Student: What are the two sequences?

Tutor: The target is a DUF302 domain-containing protein from a Deltaproteobacteria bacterium: MKWWMLMLVAVLVACGPSTGQVKTAKLAHYTAPSSTLFQIAVEVAERDYKIGEVDEAGTRFATTPQIYSPEGGRQSAGAGGFINMSDRSVMLTLLVEVLPSEPGHVVVVTPKTFQMISGSPKPRELAPDDPNLPGWVSGRVDSLAVAIYDAAKQHAAP

Student: And the starting minibinder reads: QPDDFLSRAYRYAELMMKVRKIIERAKAEGLSAEAAEAARAEIRELLESAGPEHRDIEEQVFPQ

Structure prediction before any mutation:
Amino acid sequence: MKWWMLMLVAVLVACGPSTGQVKTAKLAHYTAPSSTLFQIAVEVAERDYKIGEVDEAGTRFATTPQIYSPEGGRQSAGAGGFINMSDRSVMLTLLVEVLPSEPGHVVVVTPKTFQMISGSPKPRELAPDDPNLPGWVSGRVDSLAVAIYDAAKQHAAP
Amino acid sequence: QPDDFLSRAYRYAELMMKVRKIIERAKAEGLSAEAAEAARAEIRELLESAGPEHRDIEEQVFPQ
């Protein structure tokens, strides 16, 4: 009878990983060497991001900073051929770290989020746990964390 | 340099705030060919003085 509701349910299911998937991914410990986990994390991140910086030890990387609209959309050329940067545009970098944590290693994804508020002299950093952090930022973090887990789960400790 | 990924991300955002200000000034002048060209030159000077690690900002500011 209500085919619109079936479409709405399908859309909601496709919106992102479940709370259970996110918890599993963020709590996982891995027995593989750090270099193996790092390579997996890089390959996964490259599906959607450009890698900007890698530390000398090869244990962490950051994605290239990218400008998004306040709603999380990619910005494009506006008038005069300049990027369109509305009030409260967001600059986002994702930091991925392979850290020792007995028994083995963990992989941690952290957003580095800056709001570019009109009239402000400086960007405003939003901490990863800030209640004002846009939901789409947390969604990108969670999706990357789950994707890394899915690629590395053969190495996950029980 | 002793700077890590966090310091670079902040500098990117800070630099982009300056770029937006230049763009907003050009828009306030009606985006004449002269104002747009002056803004492009000013932005390129700003990015060049900031150093090569900010090179990808130019691609974002002047998308194809």
């Amino acid at each position: 009878m209500k085919w619109w509701m079936l479409m709405l349910v399908a859309v909601l299911v496709a919106c992102g990983p479940s709370t259970g998937q996110v918890k599993t991914a963020k709590l996982a410990h891995y027995t593989a060497p750090s270099s193996t986990l790092f390579q997996i994390a890089v390959e996964v991140a490259e599906r959607d991001y450009k890698i900007g910086e890698v530390d000398e030890a090869g244990t962490r990387f950051a994605t290239t900073p990218q400008i998004y609209s306040p709603e999380g959309g990619r910005q494009s050329a506006g008038a005069g051929g300049f990027i369109n940067m509305s009030d409260r545009s967001v600059m986002l970098t994702l930091l991925v770290e392979v850290l020792p944590s007995e028994p083995g290693h963990v992989v941690v994804v952290t957003p580095k989020t800056f709001q570019m508020i009109s009239g402000s002299p400086k960007p405003r950093e939003l901490a990863p746990d800030d209640p004002n952090l846009p939901g789409w930022v947390s969604g990108r973090v969670d999706s990357l964390a789950v994707a890394i887990y899915d690629a590395a789960k053969q190495h996950a400790a029980p | 340099q002793p700077d890590d990924f966090l310091s670079r991300a902040y500098r990117y955002a800070e630099l982009m705030m300056k770029v937006r200000k230049i763009i907003e000034r050009a828009k306030a002048e009606g985006l004449s060919a002269e104002a747009a060209e002056a803004a492009r030159a000013e932005i390129r000077e700003l990015l060049e003085s900031a150093g090569p690690e900010h090179r990808d900002i130019e691609e974002q500011v002047f998308p194809q």

Where does it sit?

Tutor: Its first helix lies across target strands carrying Glu53, Met91, Phe114 and Met116. Its second meets target Phe82, and its third runs past target Pro65, Gln66 and Ile83. All structures and changes in binding here are predictions, not measurements. Each step is compared with the reference, the best design so far.

Student: The first step is M16I with L31K. What do the old residues touch?

Tutor: Binder Met16 rests on target Ile67, Met85, Met91 and Met116, and loop residue Leu31 on target Ala79 and Phe82. Computed binding holds level. Ile16 loses Met91 and Lys31 finds no lasting partner, so those contacts seem dispensable here.

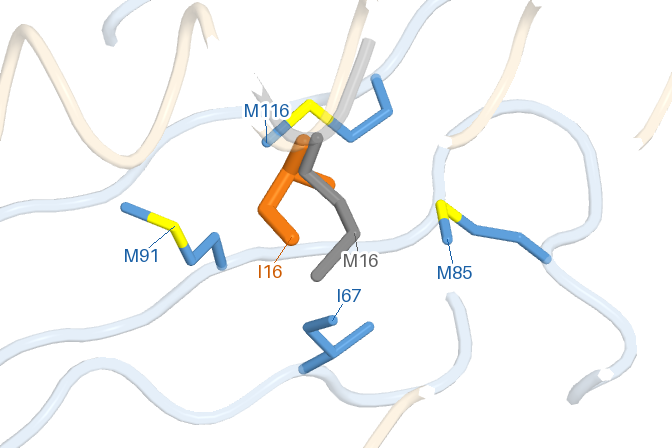
M16I beside target Ile67, Met85, Met91 and Met116, with the old side chain gray, the new orange and the target blue. Dashes in these pictures mark polar contacts in a single prediction; the text follows the consensus of the predictions, so the two can differ.

Student: What about L6M with A36R?

Tutor: Binder Leu6 touches target Lys112, and Ala36, in the second helix, target Phe82. The pair scores about the same. Met6 shifts to target Glu125, and Arg36 adds target Gly80 without forming a salt bridge.

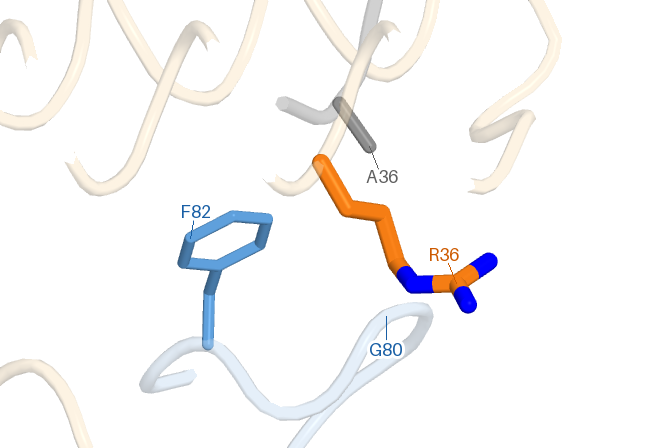
A36R near target Gly80 and Phe82.

Student: And Y10W?

Tutor: Binder Tyr10 lies against target Phe114 and Pro123. The model sees no real difference. Tryptophan keeps the same partners, so the larger ring apparently adds little.

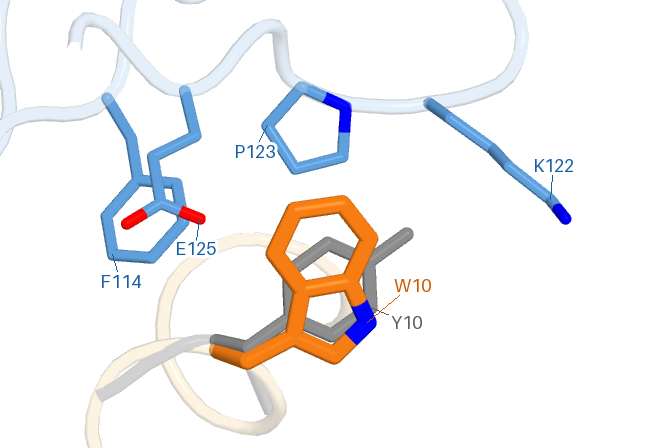
Y10W with target Phe114, Lys122, Pro123 and Glu125.

Student: What happens with I23A?

Tutor: Binder Ile23, late in the first helix, leans on target Phe82. Computed binding goes up, making this the reference. Alanine still touches Phe82, while binder Leu31 and Ala36 ease off it. Binder Ala9, Ala13 and Lys27 gain contacts with target Pro65, Met116 and Asn84, respectively. Less bulk may let the helix settle differently.

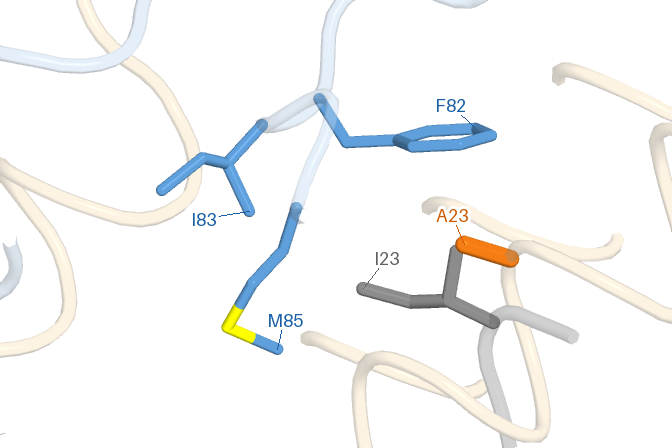
I23A beside target Phe82, Ile83 and Met85.

Student: Next come M16F and Q60V.

Tutor: Binder Met16 now touches target Ile67, Met85 and Met91. Gln60, in the third helix, hydrogen-bonds to the backbone of target Pro65 and Ile67. This design is more likely to bind, by the model, and both swaps carry forward. Phe16 adds target Pro65 and Met116, while Val60 gives up the hydrogen bonds and rests on target Gln66. Binder Val19 reaches target Met85, and Ile57 reaches Pro65. Fuller nonpolar packing may explain the gain, but neither swap can claim it alone.

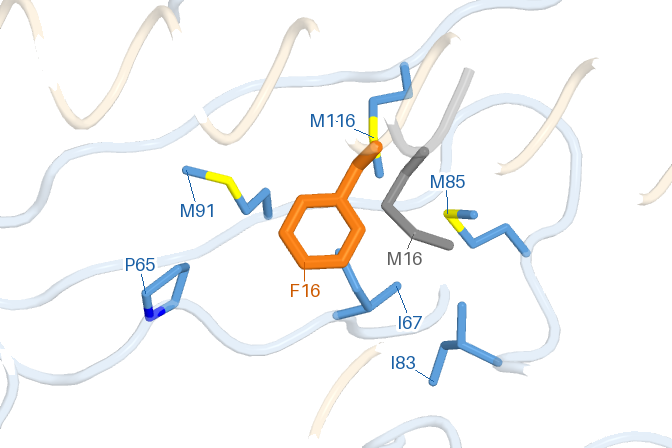
M16F among target Pro65, Ile67, Ile83, Met85, Met91 and Met116.

Student: How about L6K with L31F?

Tutor: Binder Leu6 only grazes target Glu125, and Leu31 sits on target Ala79 and Gly80. Predicted binding hardly moves. Lys6 stays peripheral. Phe31 reaches target Phe82, but binder Pro63 loses target Ile83, perhaps an even trade.

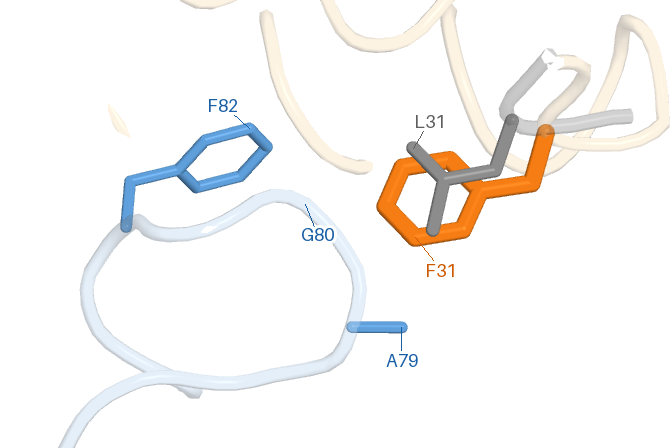
L31F near target Ala79, Gly80 and Phe82.

Student: And R8Q with V61I?

Tutor: Binder Arg8 makes a salt bridge with target Glu53, and Val61 a backbone hydrogen bond with target Ile83. The result scores level with the reference. Gln8 still touches Glu53, suggesting the charge is optional. Ile61 keeps the bond, which needs no side-chain atoms.

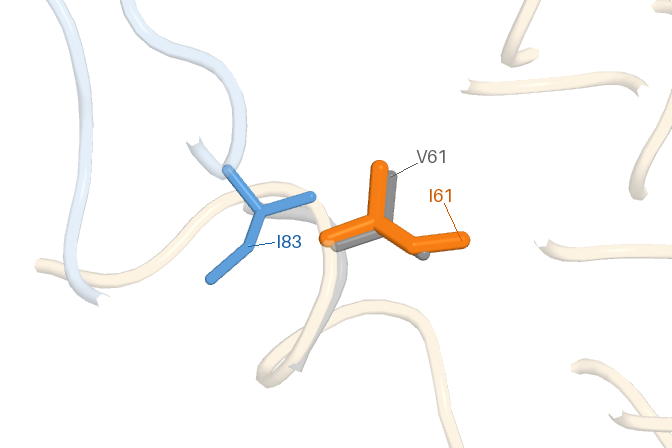
V61I beside target Ile83.

Student: What do A36V and V60Q do?

Tutor: Binder Ala36 brushes target Gly80 and Phe82, and Val60 rests on target Gln66. Computed binding goes down. Val36 packs more firmly and Gln60 regains its backbone hydrogen bonds, but binder Ile57 leaves target Pro65, and binder Glu59 loses its salt bridge to target Lys50. The restored bonds may not repay those losses.

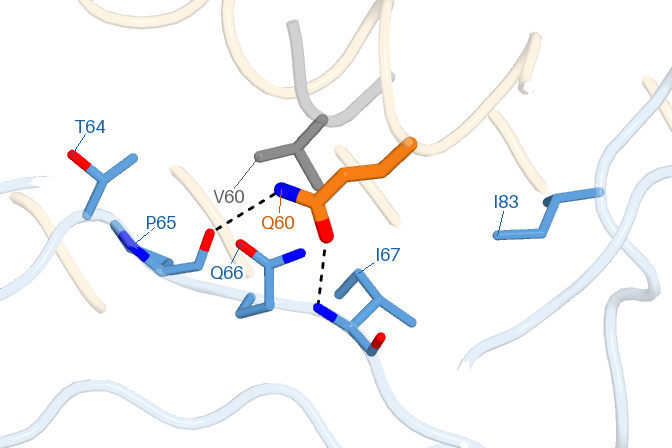
V60Q with target Thr64, Pro65, Gln66, Ile67 and Ile83.

Student: Then L31W with V60I?

Tutor: Binder Leu31 starts on target Ala79 and Gly80, and Val60 on target Gln66. This pair scores below the reference. Trp31 adds target Phe82, Ile60 only skims its neighbors, and binder Pro63 loses target Ile83. Either larger side chain might fit poorly.

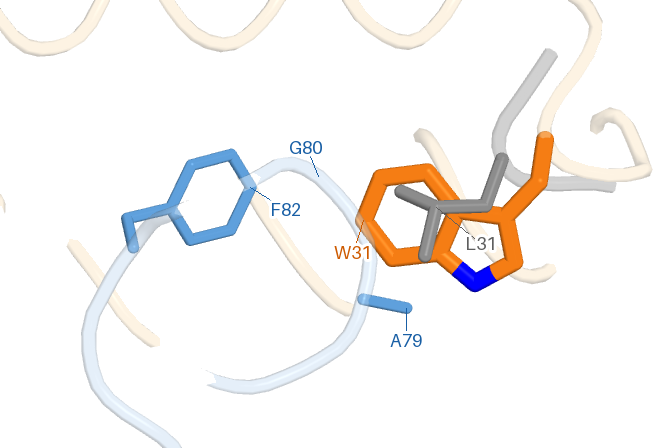
L31W near target Ala79, Gly80 and Phe82.

Student: What about Y12A?

Tutor: Binder Tyr12, in the first helix, touches target Pro65 and Met91. Computed binding is essentially unchanged, so the tyrosine stays. Alanine keeps only Met91, but binder Asp56 gains a hydrogen bond to target Thr64, possibly compensating.

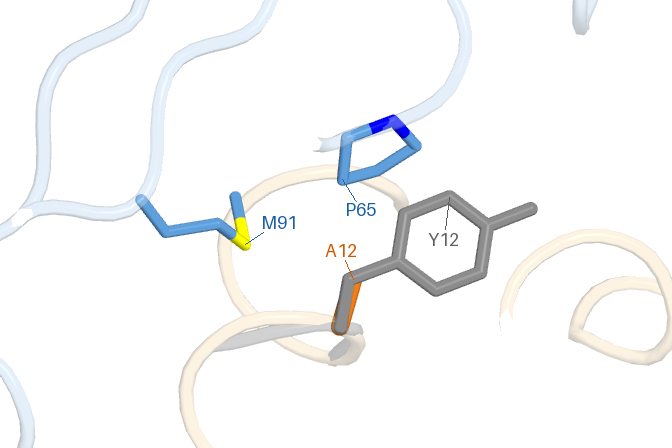
Y12A beside target Pro65 and Met91.

Student: And L31F by itself?

Tutor: It replaces the binder leucine on target Ala79 and Gly80, and scores about even. Again the ring gains target Phe82 while binder Pro63 loses target Ile83, so that trade needs no change at position 6.

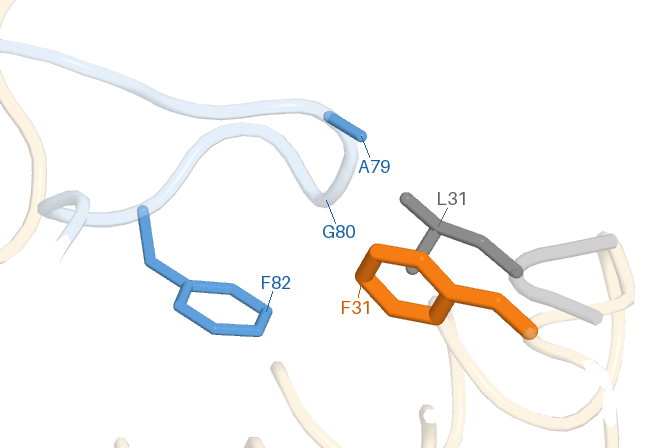
L31F with target Ala79, Gly80 and Phe82.

Student: What does A9P do?

Tutor: Binder Ala9 faces target Phe114. The design is about as likely to bind, by the model. Proline keeps that contact. It often disrupts helices, and the contacts don't explain why it is tolerated.

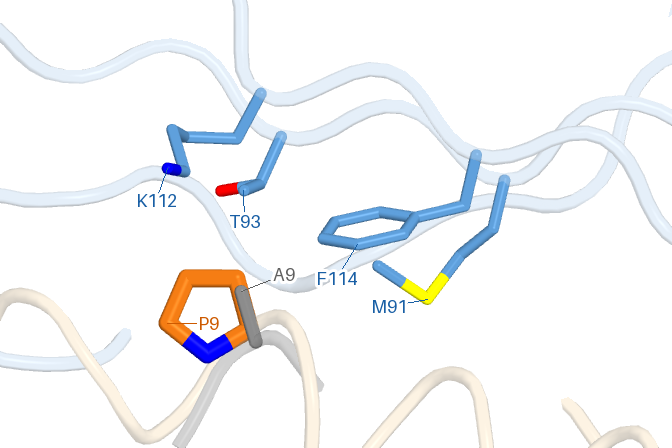
A9P near target Met91, Thr93, Lys112 and Phe114.

Student: Next is R20I with V60A.

Tutor: Binder Arg20 lies along target Met85, Met116 and Ser118, hydrogen-bonding to the Met116 backbone. Val60 touches target Gln66. Computed binding drops sharply. Ile20 keeps both methionines but cannot make that bond. Ala60 loses Gln66, and binder Ile57 loses target Pro65. Damage on either side could be responsible.

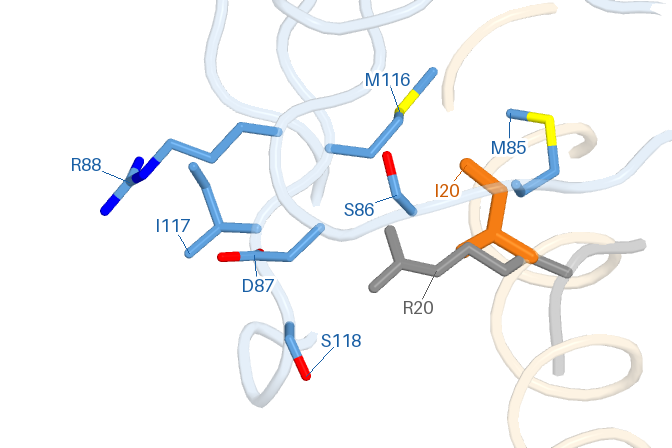
R20I with target Met85, Ser86, Asp87, Arg88, Met116, Ile117 and Ser118.

Student: How do F5V and L31V fare?

Tutor: Binder Phe5 covers target Glu53 to Asp55, Arg60 to Ala62, and Leu95. Leu31 touches target Ala79 and Gly80. The model rates the pair about even. Val5 loses only Leu95, and Val31 drifts free. Binder Arg8 loses its salt bridge, but it and Ser7 gain hydrogen bonds to target Glu53, which may offset the losses.

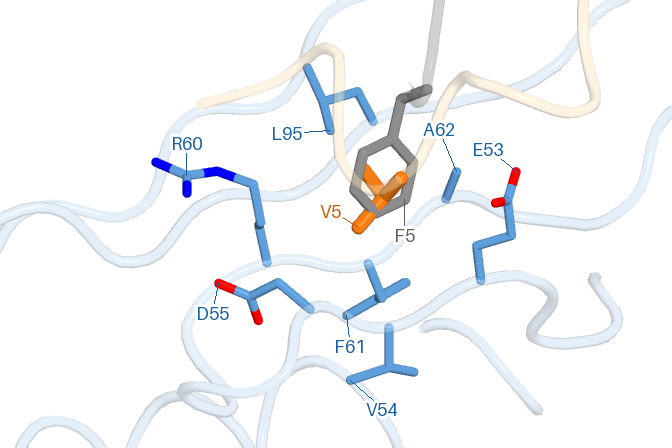
F5V with target Glu53, Val54, Asp55, Arg60, Phe61, Ala62 and Leu95.

Student: And P2Q with F5Y?

Tutor: Binder Pro2 has no stable partner, and Phe5 covers that same patch. Predicted binding stays put. Gln2 makes only glancing contacts. Tyr5 loses target Val54 and Phe61 but hydrogen-bonds to the target Asp55 backbone, seemingly a fair exchange.

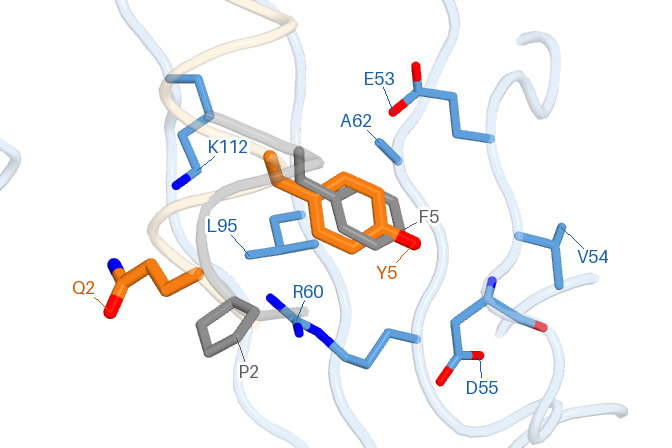
F5Y and P2Q near target Glu53, Val54, Asp55, Arg60, Ala62, Leu95 and Lys112.

Student: What about V60N with F62Y?

Tutor: Binder Val60 touches target Gln66, and Phe62, just past the third helix, target Phe82. The design scores far below the reference. Asn60 hydrogen-bonds to target Pro65 and Gln66, but Tyr62 loses Phe82, and binder Ile57 and Pro63 shed contacts too. Added polarity may disturb this packing, though the swaps cannot be separated.

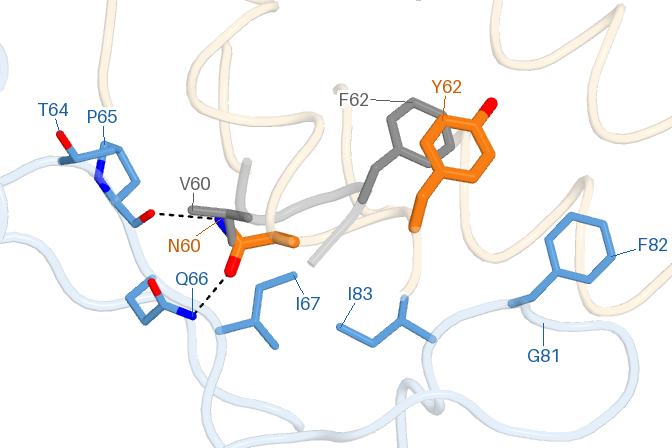
V60N and F62Y with target Thr64, Pro65, Gln66, Ile67, Gly81, Phe82 and Ile83.

Student: And Y12A with A36V?

Tutor: Binder Tyr12 touches target Pro65 and Met91, while Ala36 brushes target Gly80 and Phe82. Computed binding rises, and both swaps are kept. Val36 packs against Phe82, Ala12 retains Met91, and binder Asp56 bonds to target Thr64, though Arg40 loses its bond to Gly80. Since Y12A alone is neutral, valine probably tips the balance, perhaps only in this combination. That also casts suspicion on V60Q for the earlier decline alongside A36V.

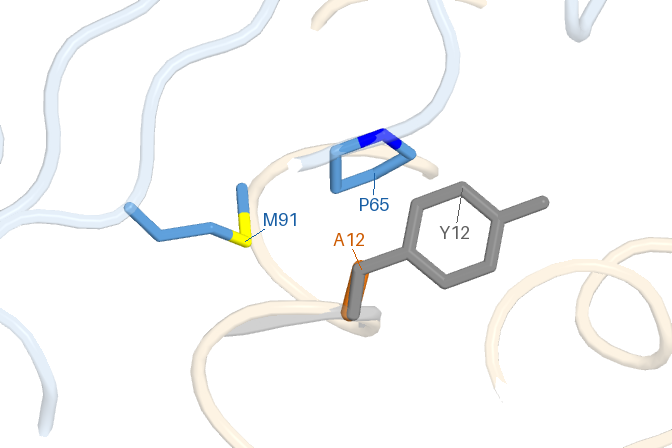
Y12A near target Pro65 and Met91.

Student: Which design is best overall?

Tutor: This one, with Y12A, M16F, I23A, A36V and Q60V. It scores far above the start, with a confidently predicted interface: QPDDFLSRAYRAAELFMKVRKIAERAKAEGLSAEAVEAARAEIRELLESAGPEHRDIEEVVFPQ

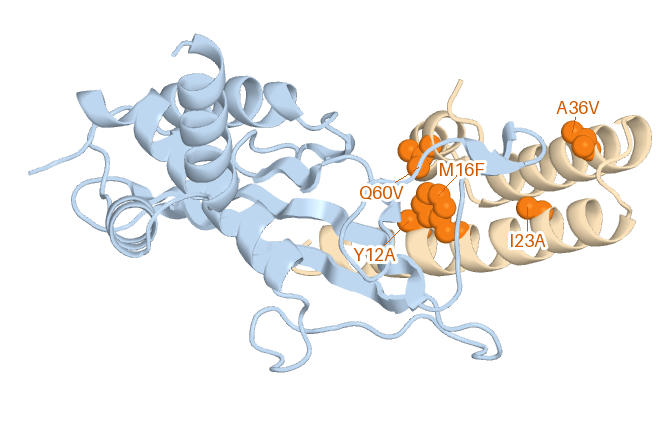
The final complex, target pale blue and binder pale orange, with changed side chains as orange spheres.

Student: So what does this target want?

Tutor: The predictions favor nonpolar coverage of two patches. Binder Phe16 lies on target Ile67, Met85, Met91 and Met116, with Arg20 bonding to backbone nearby. Target Phe82 is surrounded by a small Ala23, a modest Val36, and Ile43 and Phe62. Between the patches, valine is favored at binder position 60: every design replacing it scores lower, although each carries a second swap.

Binder positions 5, 6, 8, 10 and 31 tolerate some variety. The predictions argue against bulk at 23 and against trading packing for hydrogen bonds at 60, and they suggest caution about removing Arg20 or adding a hydroxyl at 62.